# Reshaping a minibinder against a histidine phosphatase

Our target is a histidine phosphatase family protein from the Bacteroidota/Chlorobiota group. The site is built largely from loops and mixes basic, acidic and nonpolar side chains. Our binder has 75 residues and approaches it with two helices and a C-terminal tail.

Here is the target: MKTLYVVRHAKSAWDDLRLTDKERTLNERGRHDAPMMAKYVAKHHPHPHVLISSTATRAWSTAEEFIDAFDLSKNHVIRTDAIYEAPLTSLLGVVTTIDDEFDKAMLVGHNPGVTELIRYLSGDSFTHMPTCGVVLLTFSHATSWQEIGKGTGSIKAFLYPKMLV

And here is the starting binder: MSEREENLEFLRQLRDKKIEKLARLLRRAERRGYSEIYLDIIRSYIREAPEYFDAVAEDYRENGSFELVDDEFDI

Predicted complex (target, then binder):
Amino acid sequence: MKTLYVVRHAKSAWDDLRLTDKERTLNERGRHDAPMMAKYVAKHHPHPHVLISSTATRAWSTAEEFIDAFDLSKNHVIRTDAIYEAPLTSLLGVVTTIDDEFDKAMLVGHNPGVTELIRYLSGDSFTHMPTCGVVLLTFSHATSWQEIGKGTGSIKAFLYPKMLV
Amino acid sequence: MSEREENLEFLRQLRDKKIEKLARLLRRAERRGYSEIYLDIIRSYIREAPEYFDAVAEDYRENGSFELVDDEFDI
Repeated sequence: MKTLYVVRHAKSAWDDLRLTDKERTLNERGRHDAPMMAKYVAKHHPHPHVLISSTATRAWSTAEEFIDAFDLSKNHVIRTDAIYEAPLTSLLGVVTTIDDEFDKAMLVGHNPGVTELIRYLSGDSFTHMPTCGVVLLTFSHATSWQEIGKGTGSIKAFLYPKMLV
Repeated sequence: MSEREENLEFLRQLRDKKIEKLARLLRRAERRGYSEIYLDIIRSYIREAPEYFDAVAEDYRENGSFELVDDEFDI
């Protein structure tokens, strides 16, 4: 069985309009929500063994909170441009190439890509991922990440900041 | 220009920058053949953002503060 967490980065700042898009940081709300969500997931749900994040600062800052909460080894953390503003095919490429020694993984990315990925993998009519939202997908019949595809997963949990306040 | 007028101008510049980013992403995604689901989400953000930001500006004129934390147009 394979397990994939799909995370949309926490709320970002627009207070410095001269920063590039990749450099935009979390705002105050995002800096509150990211550690809160990371602690909640770590307390109540299985820990991923590998985390793959977009290189964008807002995604990486979100990922850092989950890395800390799960106490993940640096060797099991990947940053890649392949997630940044990525189409479905690129996101599937990231997920299907996860080393099969890992049964549980987390991906931190952006809309629209993460919403599309969740819809594709689950077959669910999932409409929209909120900022710092976390979806837990399980693939009961997959023994390799290469086996995941359209409709092969099930949404086991959908968590977001407003449900915890 | 008053502080109120400067904040409304900043809000308008923020709206325009977000819409410009969405438009650039949409154009690139169309050229690269991204899925219709991906494209339709961006198109919906572009359609909805002007009304959202107009409402934020109106709330600011009335109440003297604004919050952008709940907008979904952040990519």

Every structure and every verdict on binding comes from computation, with nothing measured. Each design makes substitutions in the best binder so far, the current lead, and is compared with it.

## 1. Leu68Ala + Glu72Tyr

We begin in the binder's tail. Leu68 has no stable contact, while Glu72 forms a salt bridge with target Arg8 and rests against His128. The pair is predicted to be severely damaging, and no reliable pose emerges. Losing the acid may matter, but we cannot separate the two substitutions.

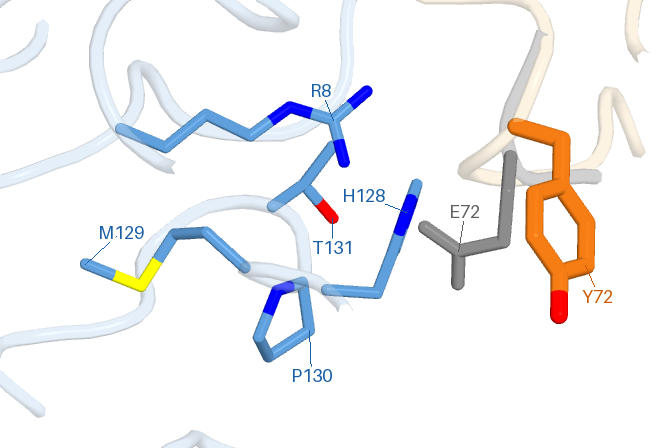
Glu72Tyr near target Arg8, His128 and Thr131, with the old side chain gray, the new one orange and target residues blue. Throughout, dashed lines are the polar contacts of just the one model drawn; only those that persist from model to model count as bonds in the text.

## 2. Glu72Ala

Now that same partner of target Arg8 changes alone. Again the prediction is heavily damaging. Alanine finds no lasting contact, and its neighbors Asp70 and Asp71 lose their links to target Lys162 and Lys11. The long acidic side chain probably helps position the tail.

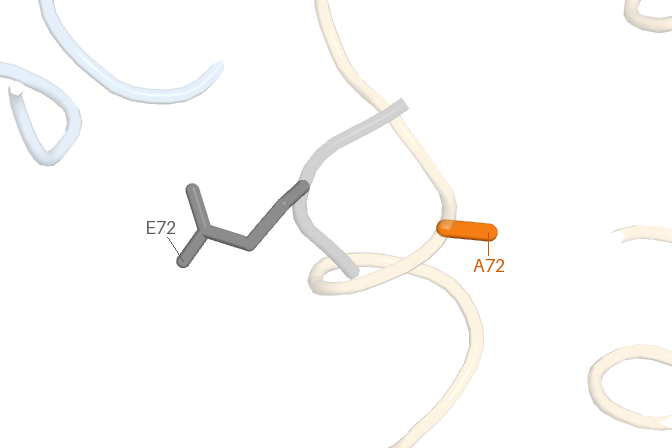
Glu72Ala, with the old binder laid onto the new pose and no target residue near enough to draw.

## 3. Tyr38Met

In the binder's second helix, Tyr38 lies against target Pro112 and Gly113 and hydrogen-bonds to the Glu85 backbone. Methionine is predicted to be very damaging, leaving the binder without a convincing placement. It offers neither a flat ring nor a hydroxyl, and either loss could be responsible.

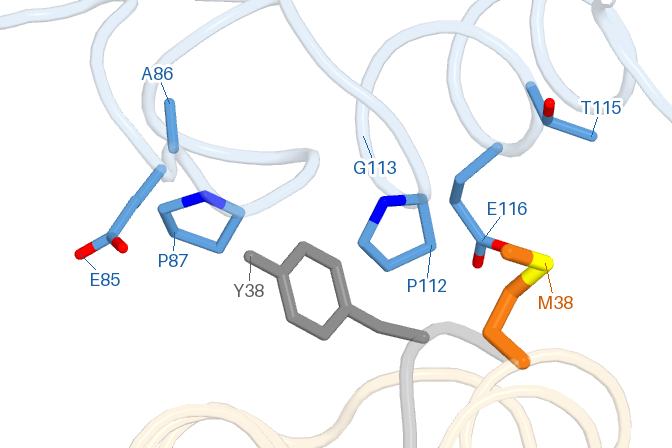
Tyr38Met beside target Glu85, Pro112 and Gly113.

## 4. Ile37Glu + Asp74His

Binder Ile37 leans on target Glu116. In the tail, Asp74 pairs with target Arg24 and hydrogen-bonds to Ser12 and, through its backbone, to Arg8. Together these substitutions are predicted to be severely damaging, and the pose becomes uncertain. An acid beside Glu116 and a missing acid beside Arg24 are both plausible causes.

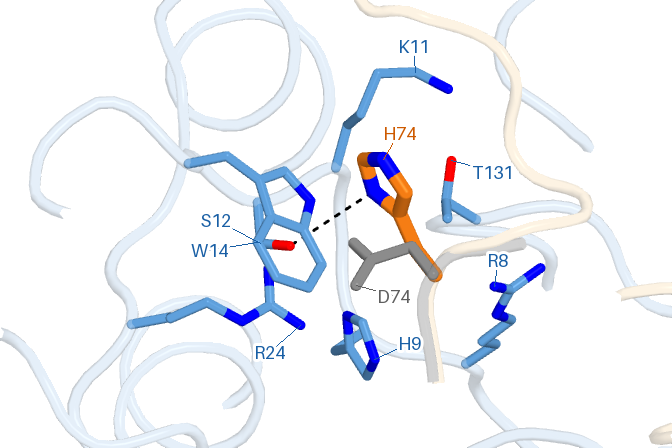
Asp74His among target Arg8, Ser12, Trp14 and Arg24.

## 5. Asp74Leu

Here only Asp74, the partner of target Ser12 and Arg24, is replaced. The predicted effect is strongly damaging. Leucine keeps the backbone bond to Arg8 and meets target Trp14, but the salt bridge and the Ser12 bonds disappear. Nonpolar contact seems a poor trade for a carboxylate here.

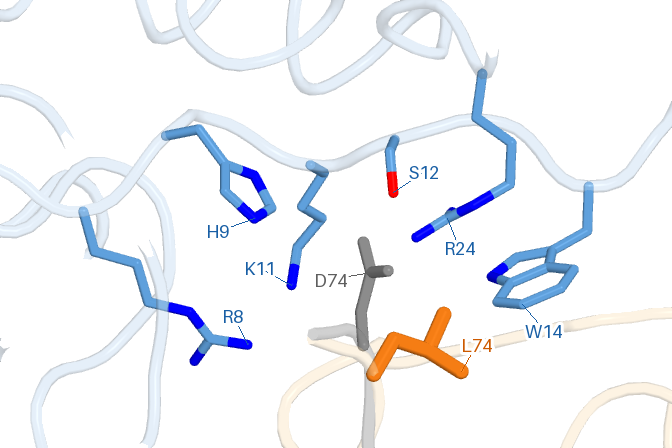
Asp74Leu with target Arg8, Ser12, Trp14 and Arg24.

## 6. Leu25Phe + Val69His

Leu25, in the binder's first helix, touches target Glu85, while Val69 in the tail has no regular partner. This combination is predicted to be highly damaging. With no trustworthy pose, the contacts cannot tell us why, or which substitution is at fault.

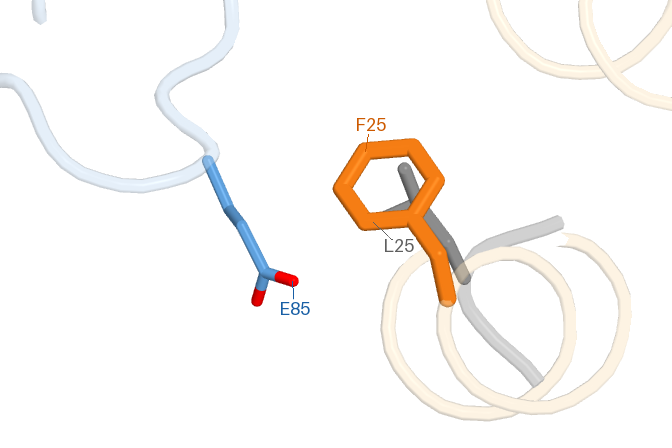
Leu25Phe next to target Glu85.

## 7. Ile41Asn + Tyr45Asp

Back in the second helix, Ile41 sits against target Pro112 and Thr115, and Tyr45 grazes Asn111 and His128. Changing both is predicted to be severely damaging, again without a dependable pose. The pair makes this face more polar, which probably suits the proline's ring badly, though neither substitution is tested alone.

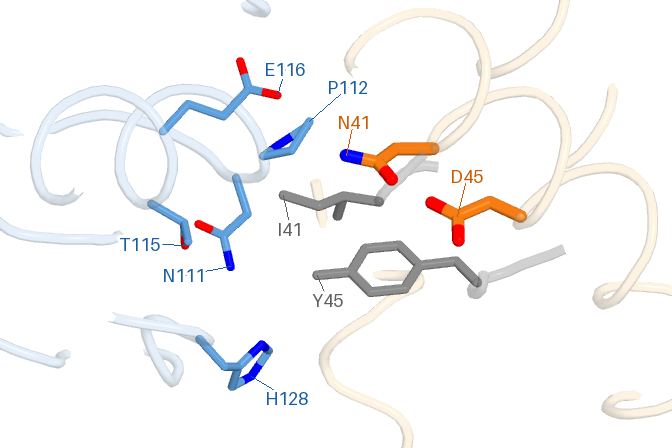
Ile41Asn + Tyr45Asp facing target Asn111, Pro112, Thr115 and His128.

## 8. Phe10Trp + Val69Gln

Neither Phe10 in the first helix nor Val69 in the tail engages the target consistently. These substitutions are predicted to be tolerated, with no real gain, so the starting binder remains the current lead. Trp10 still has no stable partner, and Gln69 just brushes target Lys162.

Notice that binder Glu72 loses its salt bridge to target Arg8, while Asp71 gains bonds to Arg8, Lys11 and Thr131. The tail can apparently trade one set of polar contacts for another.

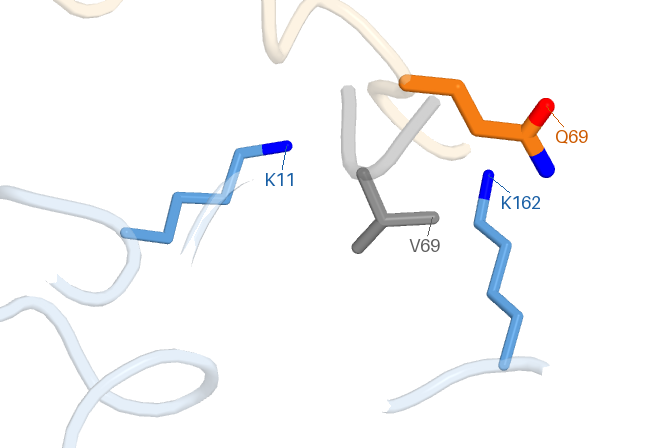
Val69Gln near target Lys11 and Lys162, with the old binder laid onto the new pose.

## 9. Lys17Arg + Phe73Leu

The binder's Lys17, in the first helix, rests on the target's Leu17. Phe73 in the tail has no persistent contact. This pair is predicted to be advantageous, and it becomes the current lead.

Arg17 hydrogen-bonds to the backbone of target Trp14, Asp16 and Leu19 while lying against Trp14 and Leu17. Leu73 only skims target Arg8 and Lys11, and binder Asp71 gains a salt bridge to Lys11. Arginine's branched donor group suits a loop's exposed carbonyls, which is an attractive explanation, but the credit belongs to the pair.

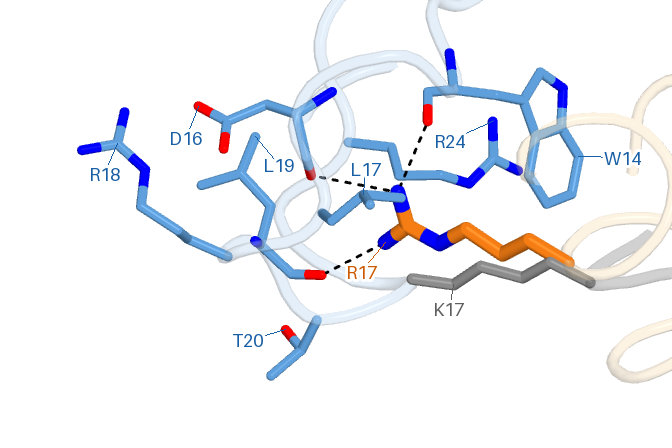
Lys17Arg beside target Trp14, Asp16, Leu17 and Leu19.

## 10. Gln13Arg + Ile75Phe

In our new lead, Gln13 of the first helix lightly touches target Leu17. Ile75, the binder's last residue, bonds through its backbone to target Arg24 and Arg58. The prediction for this design is strongly damaging. Arg13 remains marginal, and Phe75 keeps the backbone bonds while adding contact with target Asn111 and Pro112. Binder Tyr45, however, loses a hydrogen bond to Asn111.

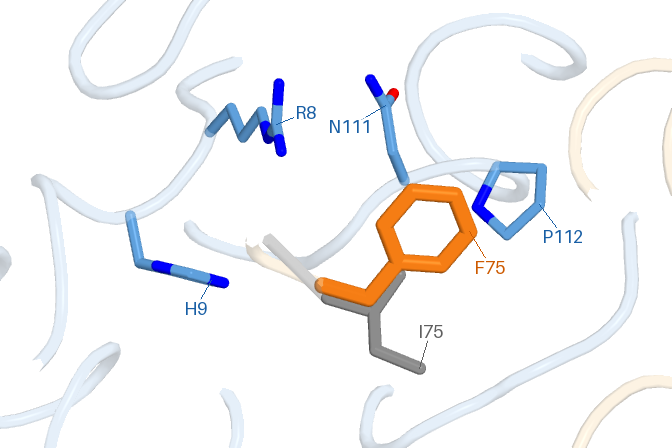
Ile75Phe near target Arg8, His9, Asn111 and Pro112.

## 11. Ile75Phe

Let us isolate the terminal substitution, where isoleucine's backbone holds target Arg24 and Arg58. It is predicted to be severely damaging by itself, enough to account for the previous result. The ring again reaches target Asn111 and Pro112, and binder Tyr45 again loses its bond. Phenylalanine may be crowding a surface that the second helix already uses.

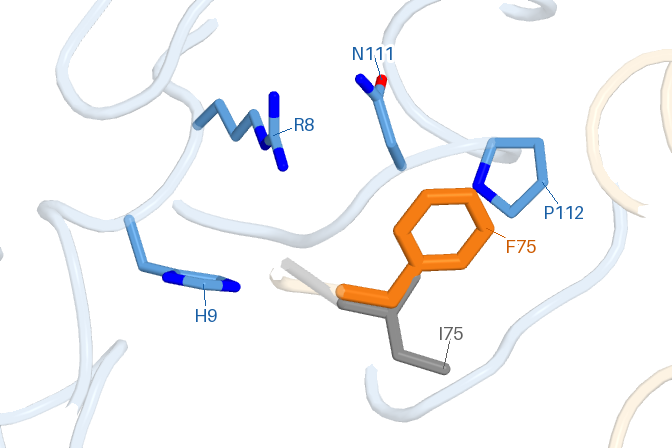
Ile75Phe alone, with target Arg8, His9, Asn111 and Pro112.

## 12. Glu72Ile

In the current lead, Glu72 forms salt bridges with target Arg8 and Arg29, hydrogen-bonds to Thr131, and lies against His128 and Pro130. Isoleucine is predicted to be very damaging and holds none of these contacts. Since alanine also fared badly, the missing feature is probably the carboxylate, which nonpolar bulk cannot replace.

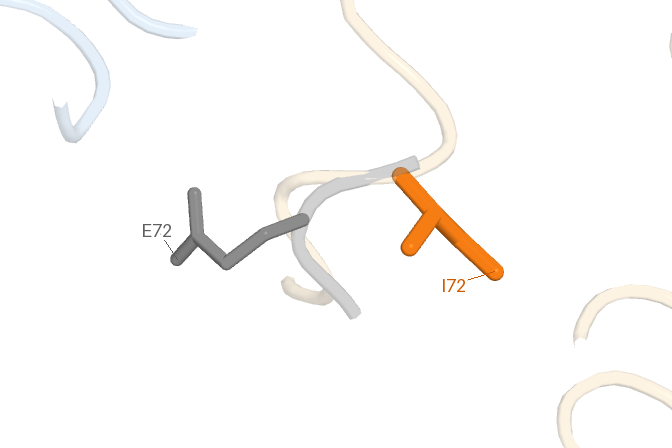
Glu72Ile, with the old binder laid onto the new pose and no target residue within drawing range.

## 13. Lys18Tyr

Lys18, in the first helix, lies against target Trp14, close to the like charge of target Lys11. Tyrosine here is predicted to be damaging, though less dramatically so. It keeps the Trp14 contact and removes the charge, yet binder Ile37 loses target Glu116, and Asp71 loses a backbone bond to Lys11. The local contacts offer no clear explanation.

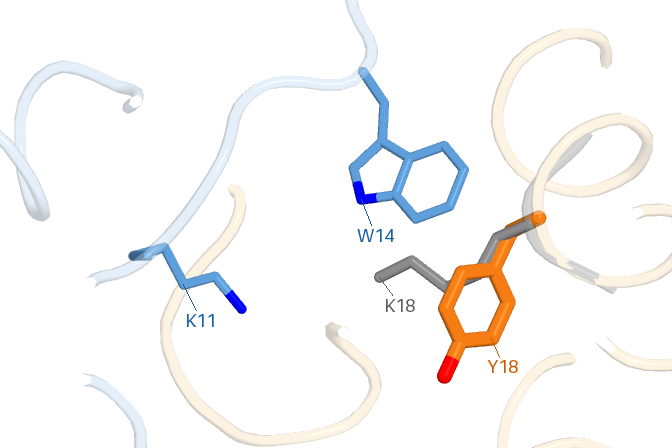
Lys18Tyr with target Lys11 and Trp14.

## 14. Ile37Phe

We return to the second helix, where Ile37 touches target Glu116 and Arg119. Phenylalanine is predicted to be advantageous, and we carry it forward alongside Lys17Arg + Phe73Leu. The ring keeps both neighbors and also reaches Thr115, so it likely covers more of this target helix, including the aliphatic stems of its charged residues. Meanwhile, binder Arg17 shifts its bonding from the backbone of target Trp14 and Asp16 to that of Leu17.

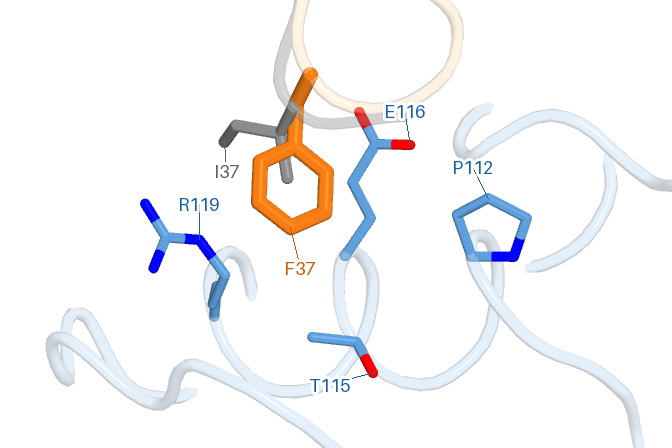
Ile37Phe against target Thr115, Glu116 and Arg119.

## 15. Ile75Phe

With Phe37 in place, the backbone of Ile75 bonds to target His9 and Arg58. In this setting, the terminal substitution is predicted to be plainly damaging. Phe75 retains those bonds, adds one to Arg24, and touches Asn111 and Pro112. More contacts need not mean a better fit, and the ring may simply be too bulky.

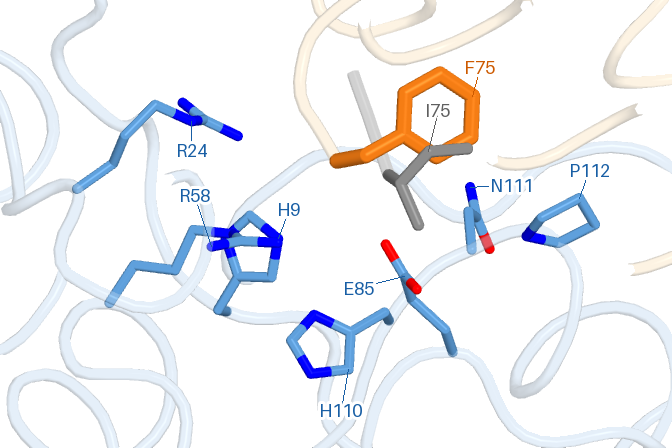
Ile75Phe among target His9, Arg24, Arg58, Asn111 and Pro112.

## 16. Phe37Ser

Binder Phe37 currently spans target Thr115, Glu116 and Arg119. The predicted outcome with serine is severely damaging. It hydrogen-bonds to Arg119 but gives up the packing, and binder Phe10, Gln13 and Leu14 all lose touch with target Leu17. Phenylalanine over isoleucine over serine suggests that this position rewards nonpolar coverage.

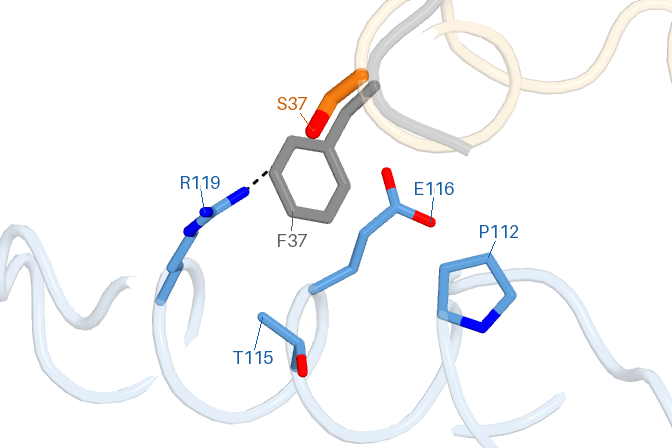
Phe37Ser facing target Thr115, Glu116 and Arg119.

## 17. Asp74Tyr

In the current lead, Asp74 keeps its salt bridge to target Arg24 and its backbone bond to Arg8. Tyrosine is predicted to be damaging. Like leucine earlier, it preserves the backbone bond and settles against target Trp14 while abandoning Arg24. Both results point to a need for negative charge.

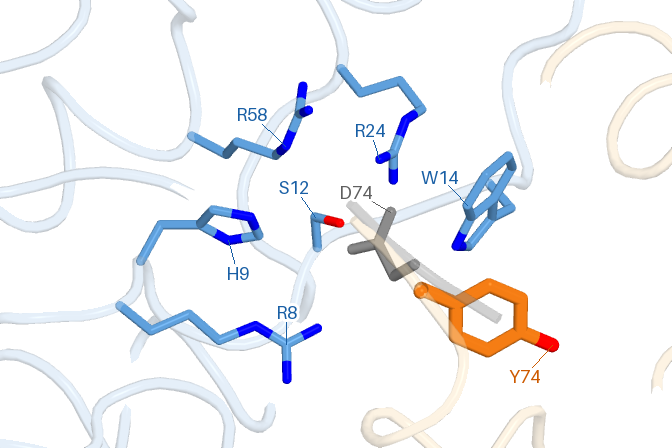
Asp74Tyr near target Arg8, Trp14 and Arg24.

## 18. Arg15Lys + Ile75Phe

Arg15, in the binder's first helix, has no stable target partner, while Ile75 bonds to target His9 and Arg58. This pairing is predicted to be damaging, much like Ile75Phe alone in the same lead. Lys15 finds no partner either, and Phe75 exchanges the His9 bond for one to Arg24 while touching Asn111. The lysine offers no apparent rescue.

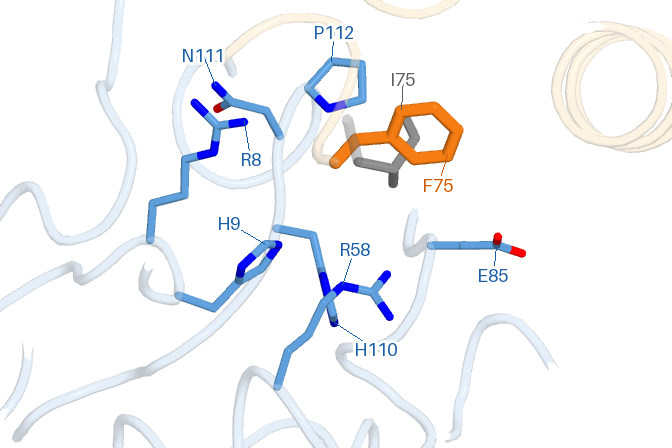
Ile75Phe with target His9, Arg58 and Asn111.

## 19. Gln13Arg + Ser65Glu

Binder Gln13 now rests against target Leu17, and Ser65 sits in a loop without a regular contact. Both substitutions together are predicted to be tolerated, leaving the current lead in place. Arg13 keeps the Leu17 contact and Glu65 gains none, consistent with neither new charge finding a partner.

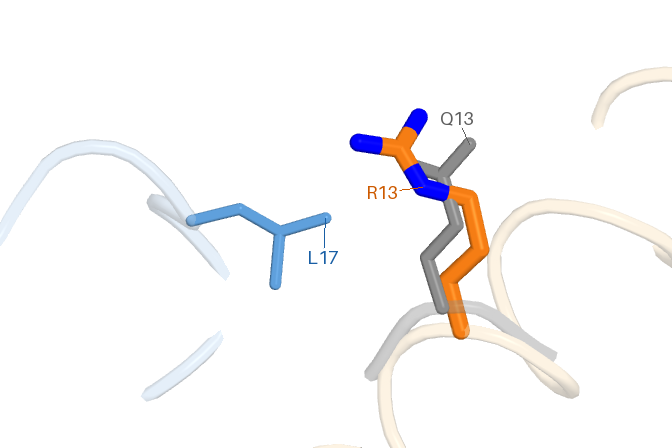
Gln13Arg beside target Leu17.

## What this target wants

The best binder is design 14, carrying Lys17Arg + Ile37Phe + Phe73Leu. It is predicted to bind far better than the start, and its modelled interface is confident.

Its sequence is: MSEREENLEFLRQLRDRKIEKLARLLRRAERRGYSEFYLDIIRSYIREAPEYFDAVAEDYRENGSFELVDDELDI

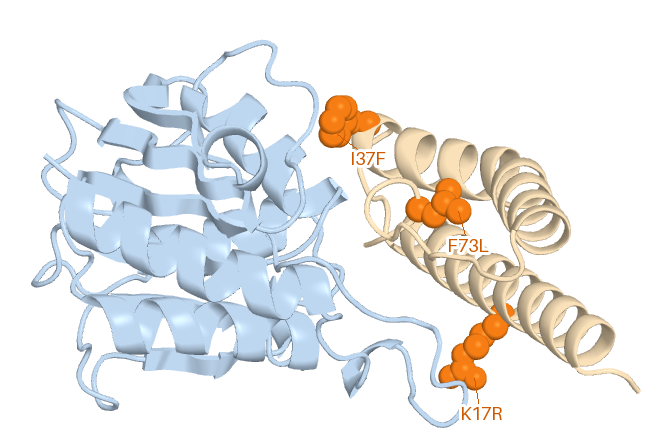
The final complex, with the target pale blue, the binder pale orange and side chains that differ from the start as orange spheres.

On the binder's second helix, the predictions favor a broad nonpolar face: phenylalanine at 37 over target Thr115, Glu116 and Arg119, with Tyr38 and Ile41 kept against Pro112. On the first helix, they favor Arg17 bonding to the target loop around Leu17, although that substitution is tested only together with Leu73.

In the tail, they favor acids beside the target's basic residues. Binder Asp74 pairs with target Arg24, and Asp71 with Lys11. Glu72 is also worth keeping, since replacing it is costly in earlier leads, even though it shows no steady contact in the final model. Isoleucine is preferred at 75, where the backbone does the bonding.

The predictions argue against small or polar replacements on the second helix's contact face, uncharged residues at 72 or 74, tyrosine at 18 and phenylalanine at 75. An added ring is favored where it extends existing packing, at 37, and disfavored where it displaces a salt bridge, at 74.